# Mutating a minibinder against a TfoX N-terminal domain-containing protein

The target was a bacterial TfoX N-terminal domain-containing protein.

Target sequence: MPINEKLNDRVREALAELPHVEEKYMFGGVCYMVNDKMCVGVVGDQLMCRVGEENLEAVQERPGCEQMQMNGRPMKAYVLVSEQGMLTNSDFHFWIDTCLAFNPHAKAAAKRKAK

Starting binder sequence: SEAAREFRREVLRYAQNPLNRMVVAFYMDHLPEQGDPDDPEMRMELEVSRDVLAELAPEDAPFLERFRLD

The predicted pose of the binder on its target:
Amino acid sequence: MPINEKLNDRVREALAELPHVEEKYMFGGVCYMVNDKMCVGVVGDQLMCRVGEENLEAVQERPGCEQMQMNGRPMKAYVLVSEQGMLTNSDFHFWIDTCLAFNPHAKAAAKRKAK
Amino acid sequence: SEAAREFRREVLRYAQNPLNRMVVAFYMDHLPEQGDPDDPEMRMELEVSRDVLAELAPEDAPFLERFRLD
Repeated sequence: MPINEKLNDRVREALAELPHVEEKYMFGGVCYMVNDKMCVGVVGDQLMCRVGEENLEAVQERPGCEQMQMNGRPMKAYVLVSEQGMLTNSDFHFWIDTCLAFNPHAKAAAKRKAK
Repeated sequence: SEAAREFRREVLRYAQNPLNRMVVAFYMDHLPEQGDPDDPEMRMELEVSRDVLAELAPEDAPFLERFRLD
């Protein structure tokens, strides 16, 4: 299933002024790396948001927000946000801002460096 | 090991849907955050997930180098 190009364009624009952002096309979606850490992704019509475990309780009640799961395994720092969670520009930017606020506290992948 | 083979079957089936492959990639990022970096189950799941994604989507395999534990 192709990604929603309009949604991806919105994310790219929202992150355009930041230093150290990489747009990575992978596994049929797009992952935005901020400071070498996964920050936000686009898969289909949804955002994959790294919000941090502390923020999960605060945001999980929002419309269109579901905790991410890998085949039934919950991922406490991550949510999926559907179109219903991004109906207004303010809603969309809430998710971007939440991801960016968590990013300085995020751990890099098990190995941060490419060889 | 028996746990590794069982997990591999689950992930391989789950990742047949291309949309689920991105979820597996984020799961690999999630695993080291869970506490003990030496947890053998965490390390097994990371390695198996990496191997499955590399098998199903070899064109994206270079990205997976960031998840090597050794």

All structures and binding effects here were predicted by computation, and none was measured.

## Y14->T and E33->D

With Y14->T and E33->D, predicted affinity fell far below that of the starting binder, the first reference. Binder Y14 had rested against target M70 and N71, while binder E33 formed a salt bridge with target R50. Shorter side chains may have fallen short of these partners, but the mutant could not be placed reliably.

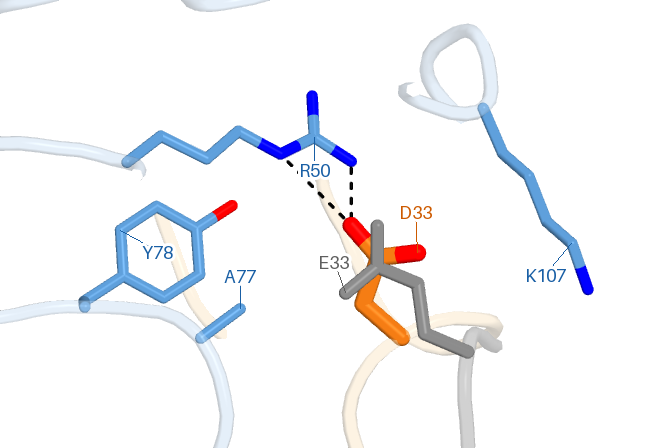
E33->D near target R50 and Y78, with the old side chain gray, the new one orange and target residues blue. Dashes in these pictures mark polar contacts in a single prediction; the text counts only contacts that most of the models share.

## V23->F, A25->Q, D60->Y and R66->E

V23->F, A25->Q, D60->Y and R66->E weakened the modelled interaction. In helix 2, F23 kept target M68 but exchanged M70 for V43 and L80. Binder Q25 and Y60 preserved the contacts with target F27, and position 66 traded a hydrogen bond to target D36's backbone for a salt bridge with target K24. These plausible contacts did not explain the decline.

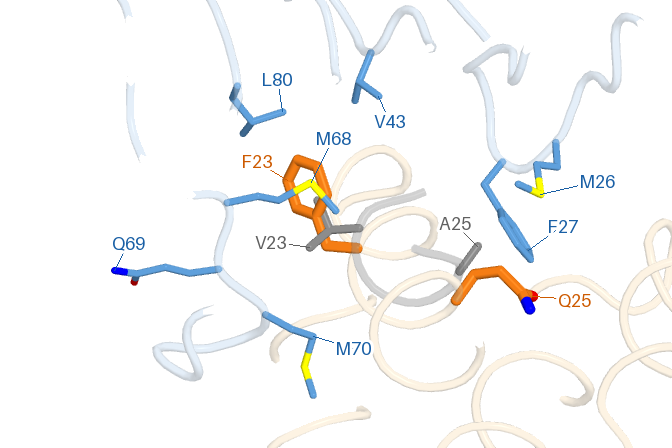
V23->F and A25->Q with target F27, V43, M68, M70 and L80.

## F7->Q, V11->F, Y14->Q and H30->M

The mutant combining F7->Q, V11->F, Y14->Q and H30->M was expected to be a much weaker binder. In helix 1, F7 and Y14 had covered target M70, which V11 only grazed, while binder H30 lay against target M75 and Y78. Losing these rings may have removed useful packing, although no trustworthy complex emerged to show it.

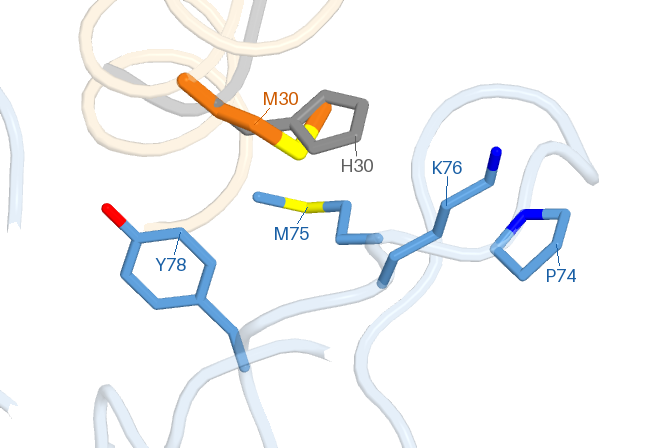
H30->M beside target M75 and Y78.

## V23->L and D29->L

Predicted affinity rose with V23->L and D29->L, and this mutant became the reference. Binder position 23 moved from target M68 and M70 to V43. Binder L29 stayed against target M38, a suitably nonpolar partner, but gave up the salt bridge to target R50. The binder shifted, bringing its P32 against target A109 and its E33 into a hydrogen bond with target Y78. Neither mutation could be credited alone.

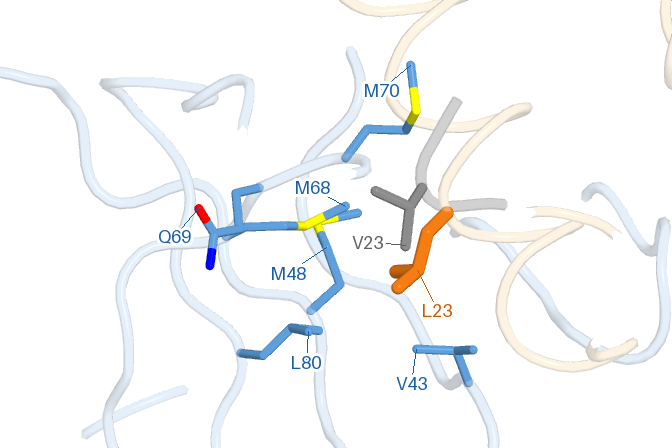
V23->L among target V43, M68 and M70.

## Y27->R, R43->K, L53->H and D70->Y

The modelled interaction became far weaker after Y27->R, R43->K, L53->H and D70->Y. Binder Y27 had nestled against target M70, R73 and M75. In the shifted complex, arginine lost M75 and put positive charge near R73, a likely penalty despite a new hydrogen bond to target P74's backbone. Binder position 70 also lost its backbone hydrogen bond to target R112.

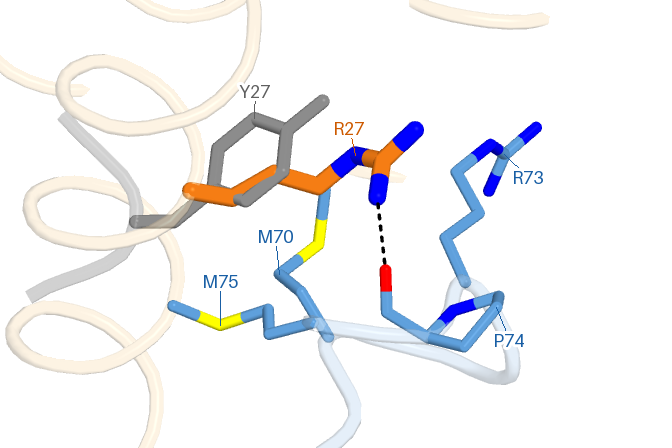
Y27->R with target M70, R73, P74 and M75.

## F26->Y, L29->K, H30->E and E33->D

Together, F26->Y, L29->K, H30->E and E33->D lowered predicted affinity. Binder Y26 lost target V43 and M68 while gaining Y78, and binder K29 left target M38. The salt bridge to target R50 passed from binder position 33 to E30. The added hydroxyl and the lysine may have suited this methionine-rich surface poorly.

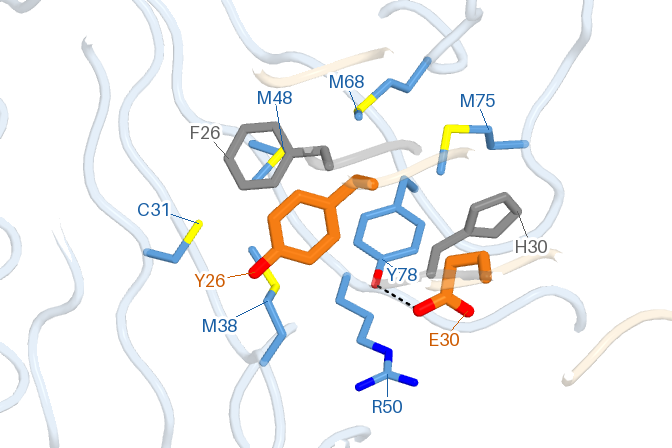
F26->Y and H30->E with target C31, M38, M48, R50 and Y78.

## L19->P, R21->Y, E33->S and R66->P

A steep fall in predicted affinity followed L19->P, R21->Y, E33->S and R66->P. Binder L19, R21 and E33 had engaged target M1, F27 and R50, respectively, but the mutant's placement was too uncertain to assign contacts. Proline lacks the backbone NH used in helical hydrogen bonds, so helices 2 and 4 may have been disturbed.

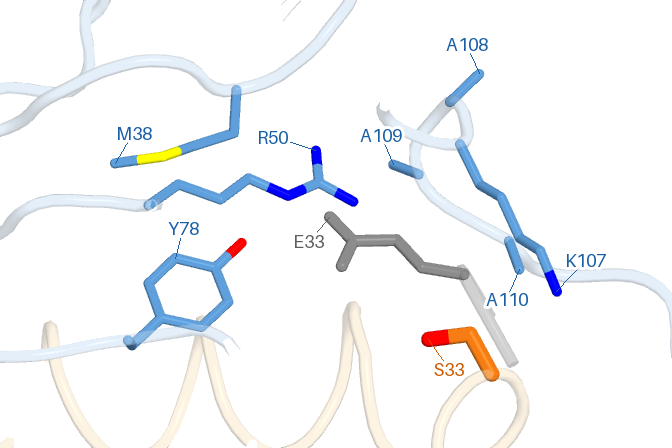
E33->S near target R50, Y78 and K107.

## P18->W and M22->W

P18->W and M22->W gave a weaker predicted binder. Binder P18 had only brushed target F27, whereas W18 reached target M1, V43 and G44. Binder W22 kept the methionine's partners and added target C31 and M48. However, binder R21, F26 and L29 lost target F27, V43 and M38, respectively, suggesting that the bulky rings gained contact at their neighbours' expense.

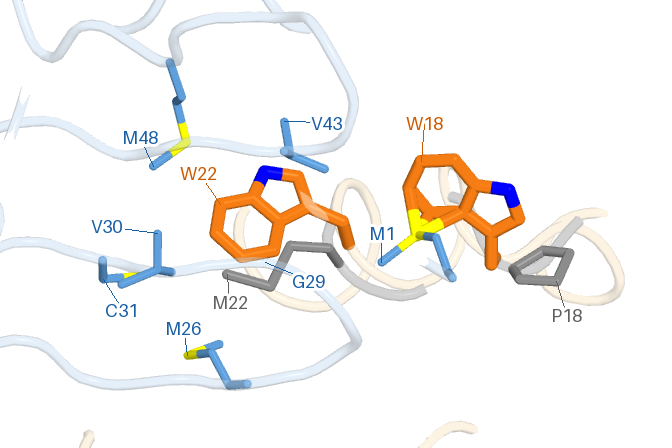
P18->W and M22->W with target M1, M26, C31, V43 and M48.

## H30->Q and E33->T

H30->Q and E33->T left predicted affinity essentially unchanged and were not kept. Like histidine, binder Q30 lay against target M75 and Y78, while T33 lost the glutamate's bonds to target R50 and Y78. The binder shifted, and new contacts, including its F26 against target Y78, may have compensated.

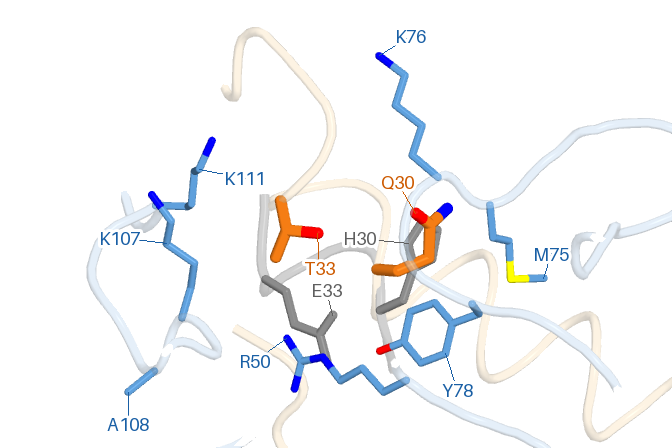
H30->Q and E33->T near target R50, M75 and Y78.

## F7->S, Y14->L, F26->W and G35->S

F7->S, Y14->L, F26->W and G35->S greatly weakened the modelled interaction. Binder S7 no longer covered target M70 and R73, L14 lost target N71, and binder E10 lost its salt bridge to target R73. Binder W26 reached target V40, G41 and Y78 but left M38 and V43. A looser helix 1 was a plausible cause, although the larger ring could also have contributed.

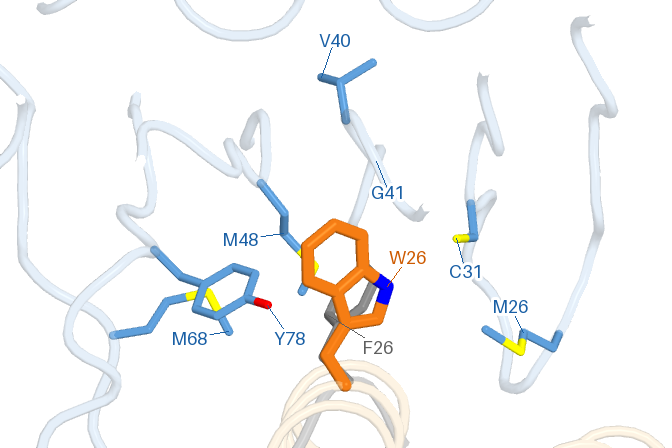
F26->W among target C31, V40, G41, M48 and Y78.

## E10->Y, L19->T, L23->Y and E33->Y

Predicted affinity dropped sharply with E10->Y, L19->T, L23->Y and E33->Y. Replacing the glutamates removed salt bridges to target R73 and R50, leaving the tyrosines against target N71 and K107. In the shifted complex, binder T19 met target V43, and binder Y23 added target L80 and a hydrogen bond to Q46. These gains apparently could not offset the losses.

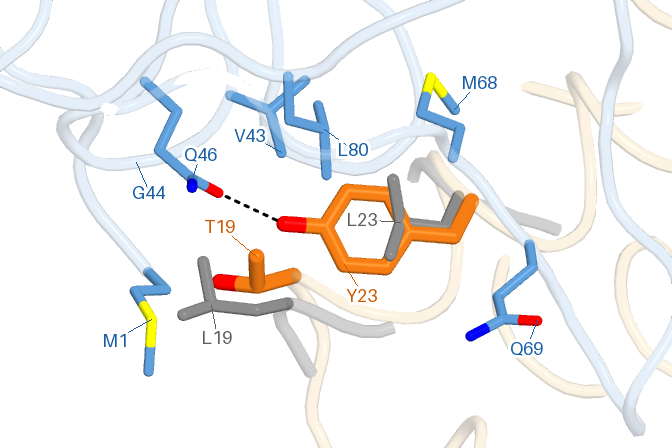
L23->Y and L19->T with target M1, V43, Q46 and L80.

## L23->V, P32->M, Q34->F and A57->V

The modelled interaction held about level under L23->V, P32->M, Q34->F and A57->V, so the reference stayed. Binder V23 returned from target V43 to M68 and M70. Binder M32 lost target A109 and A110, while F34 found target E53, K76 and A77, perhaps an even trade.

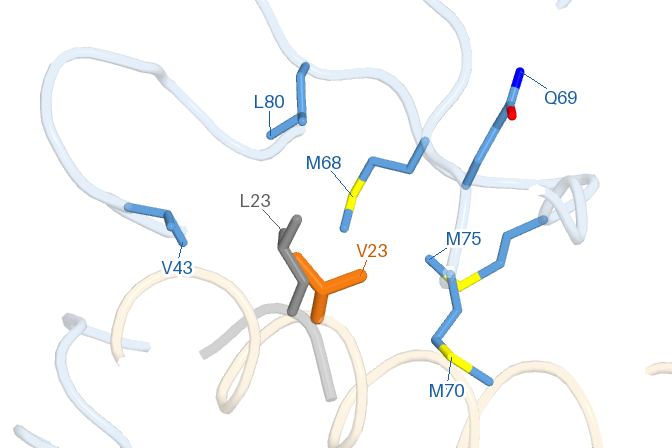
L23->V beside target V43, M68 and M70.

## F26->V and Y27->K

F26->V and Y27->K were expected to make a far weaker binder. The small valine lost target C31, M38 and V43, though it met Y78. Lysine kept target M70 and M75 but, like the earlier arginine, placed positive charge beside target R73. Both reduced packing and repulsion probably mattered.

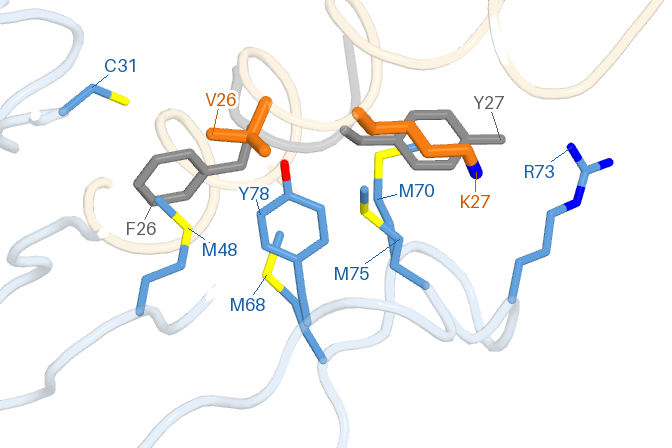
F26->V and Y27->K with target C31, M48, M70, R73 and M75.

## L19->R, L29->D, P32->I and E33->T

L19->R, L29->D, P32->I and E33->T strengthened the modelled interaction, giving a new reference that retained L23. As the binder shifted, its restored D29 paired with target R50 and hydrogen-bonded to target Y78. Binder T33 hydrogen-bonded to target R50, I32 lay against target A109 and R112, and the backbones of both bonded to R112. Binder R19 left target M1 and scarcely met V43. Since improved mutants had both removed and restored D29, its value may have depended on its neighbours.

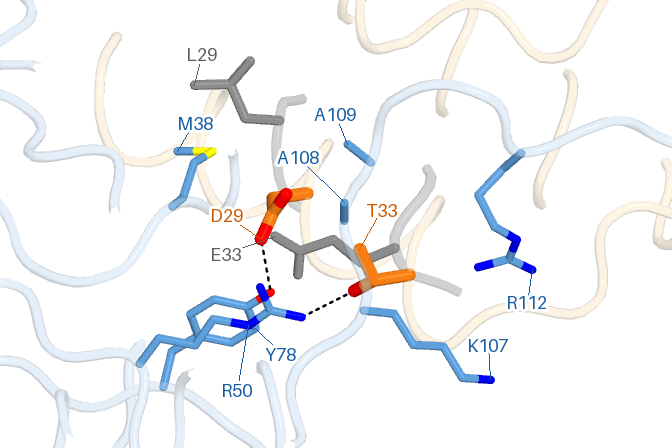
E33->T and L29->D with target M38, R50, Y78, K107 and R112.

## E45->D and L69->K

With E45->D and L69->K, predicted affinity fell. Binder position 45 only skimmed target R73 either way, whereas position 69 lost a backbone-to-backbone hydrogen bond with target A114. Lysine has the same backbone groups as leucine, so it may have acted by repositioning the binder's tail.

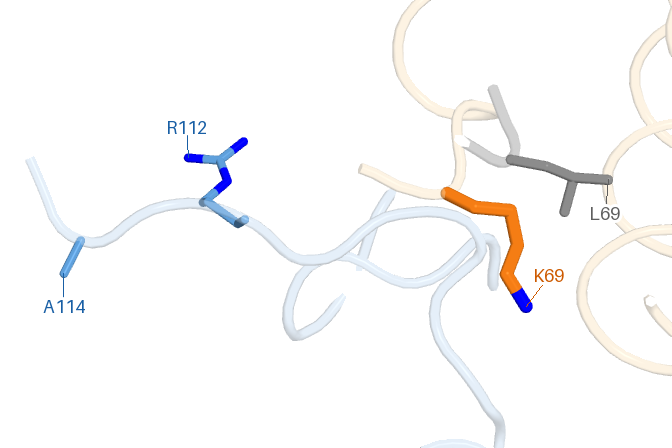
L69->K near target R112 and A114.

## M22->L, Q34->V, E45->R and A57->V

M22->L, Q34->V, E45->R and A57->V made no clear difference to predicted affinity and were not carried forward. Binder L22 retained target M26, F27, G29 and M48, and V57 stayed on target F27, as befitted conservative nonpolar swaps. Binder R45 touched the like-charged target R73 without an evident net cost.

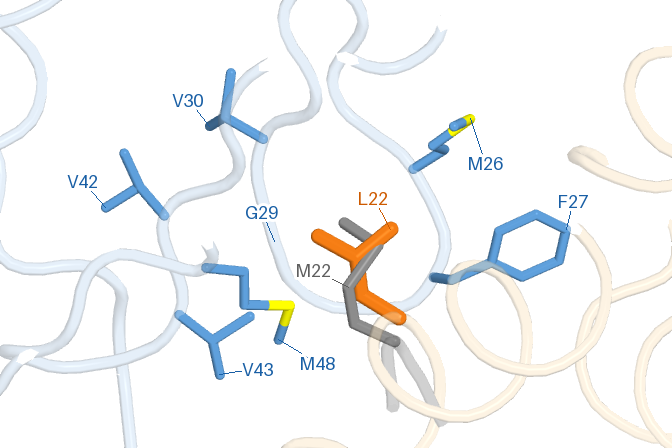
M22->L among target M26, F27, G29, V43 and M48.

## The final design and what the predictions favored

The best design came from the L19->R, L29->D, P32->I and E33->T mutant. It differed from the start by L19->R, V23->L, P32->I and E33->T, had a confidently modelled interface, and was expected to be a far stronger binder.

Final binder sequence: SEAAREFRREVLRYAQNPRNRMLVAFYMDHLITQGDPDDPEMRMELEVSRDVLAELAPEDAPFLERFRLD

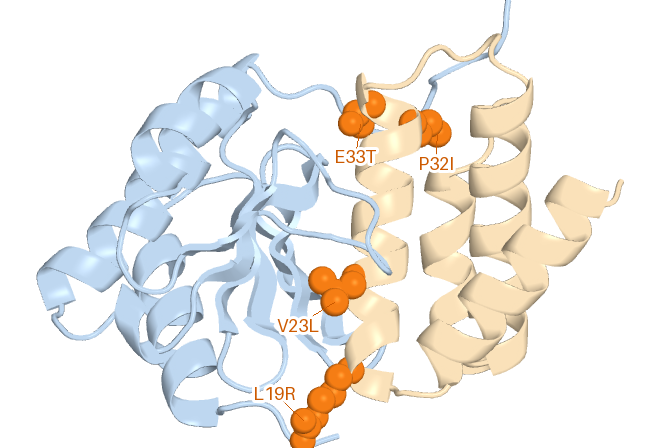
The final complex, with the target pale blue, the binder pale orange and side chains changed from the start as orange spheres.

The predictions favored a nonpolar core on binder helix 2: methionine or perhaps leucine at 22, leucine or valine at 23, F26 against target C31, M38 and M48, and Y27 against target M70, R73 and M75. On one flank, binder F7 and Y14 covered target M70 while acidic E10 paired with target R73. On the other, binder L53, A57, D60 and L64 surrounded target F27, and binder F63 and F67 covered target M38.

At the polar edge, the favored combination was binder D29 and T33 facing target R50, with I32 beside target R112 and the L69 backbone bonded to target A114.

The predictions disfavored mutants that stripped helix 1 of its aromatic rings, replaced binder F26, put positive charge at 27, introduced bulky rings at 22 or 23, or added prolines to helices. Every mutant carried several mutations, so these preferences for individual positions remained inferences.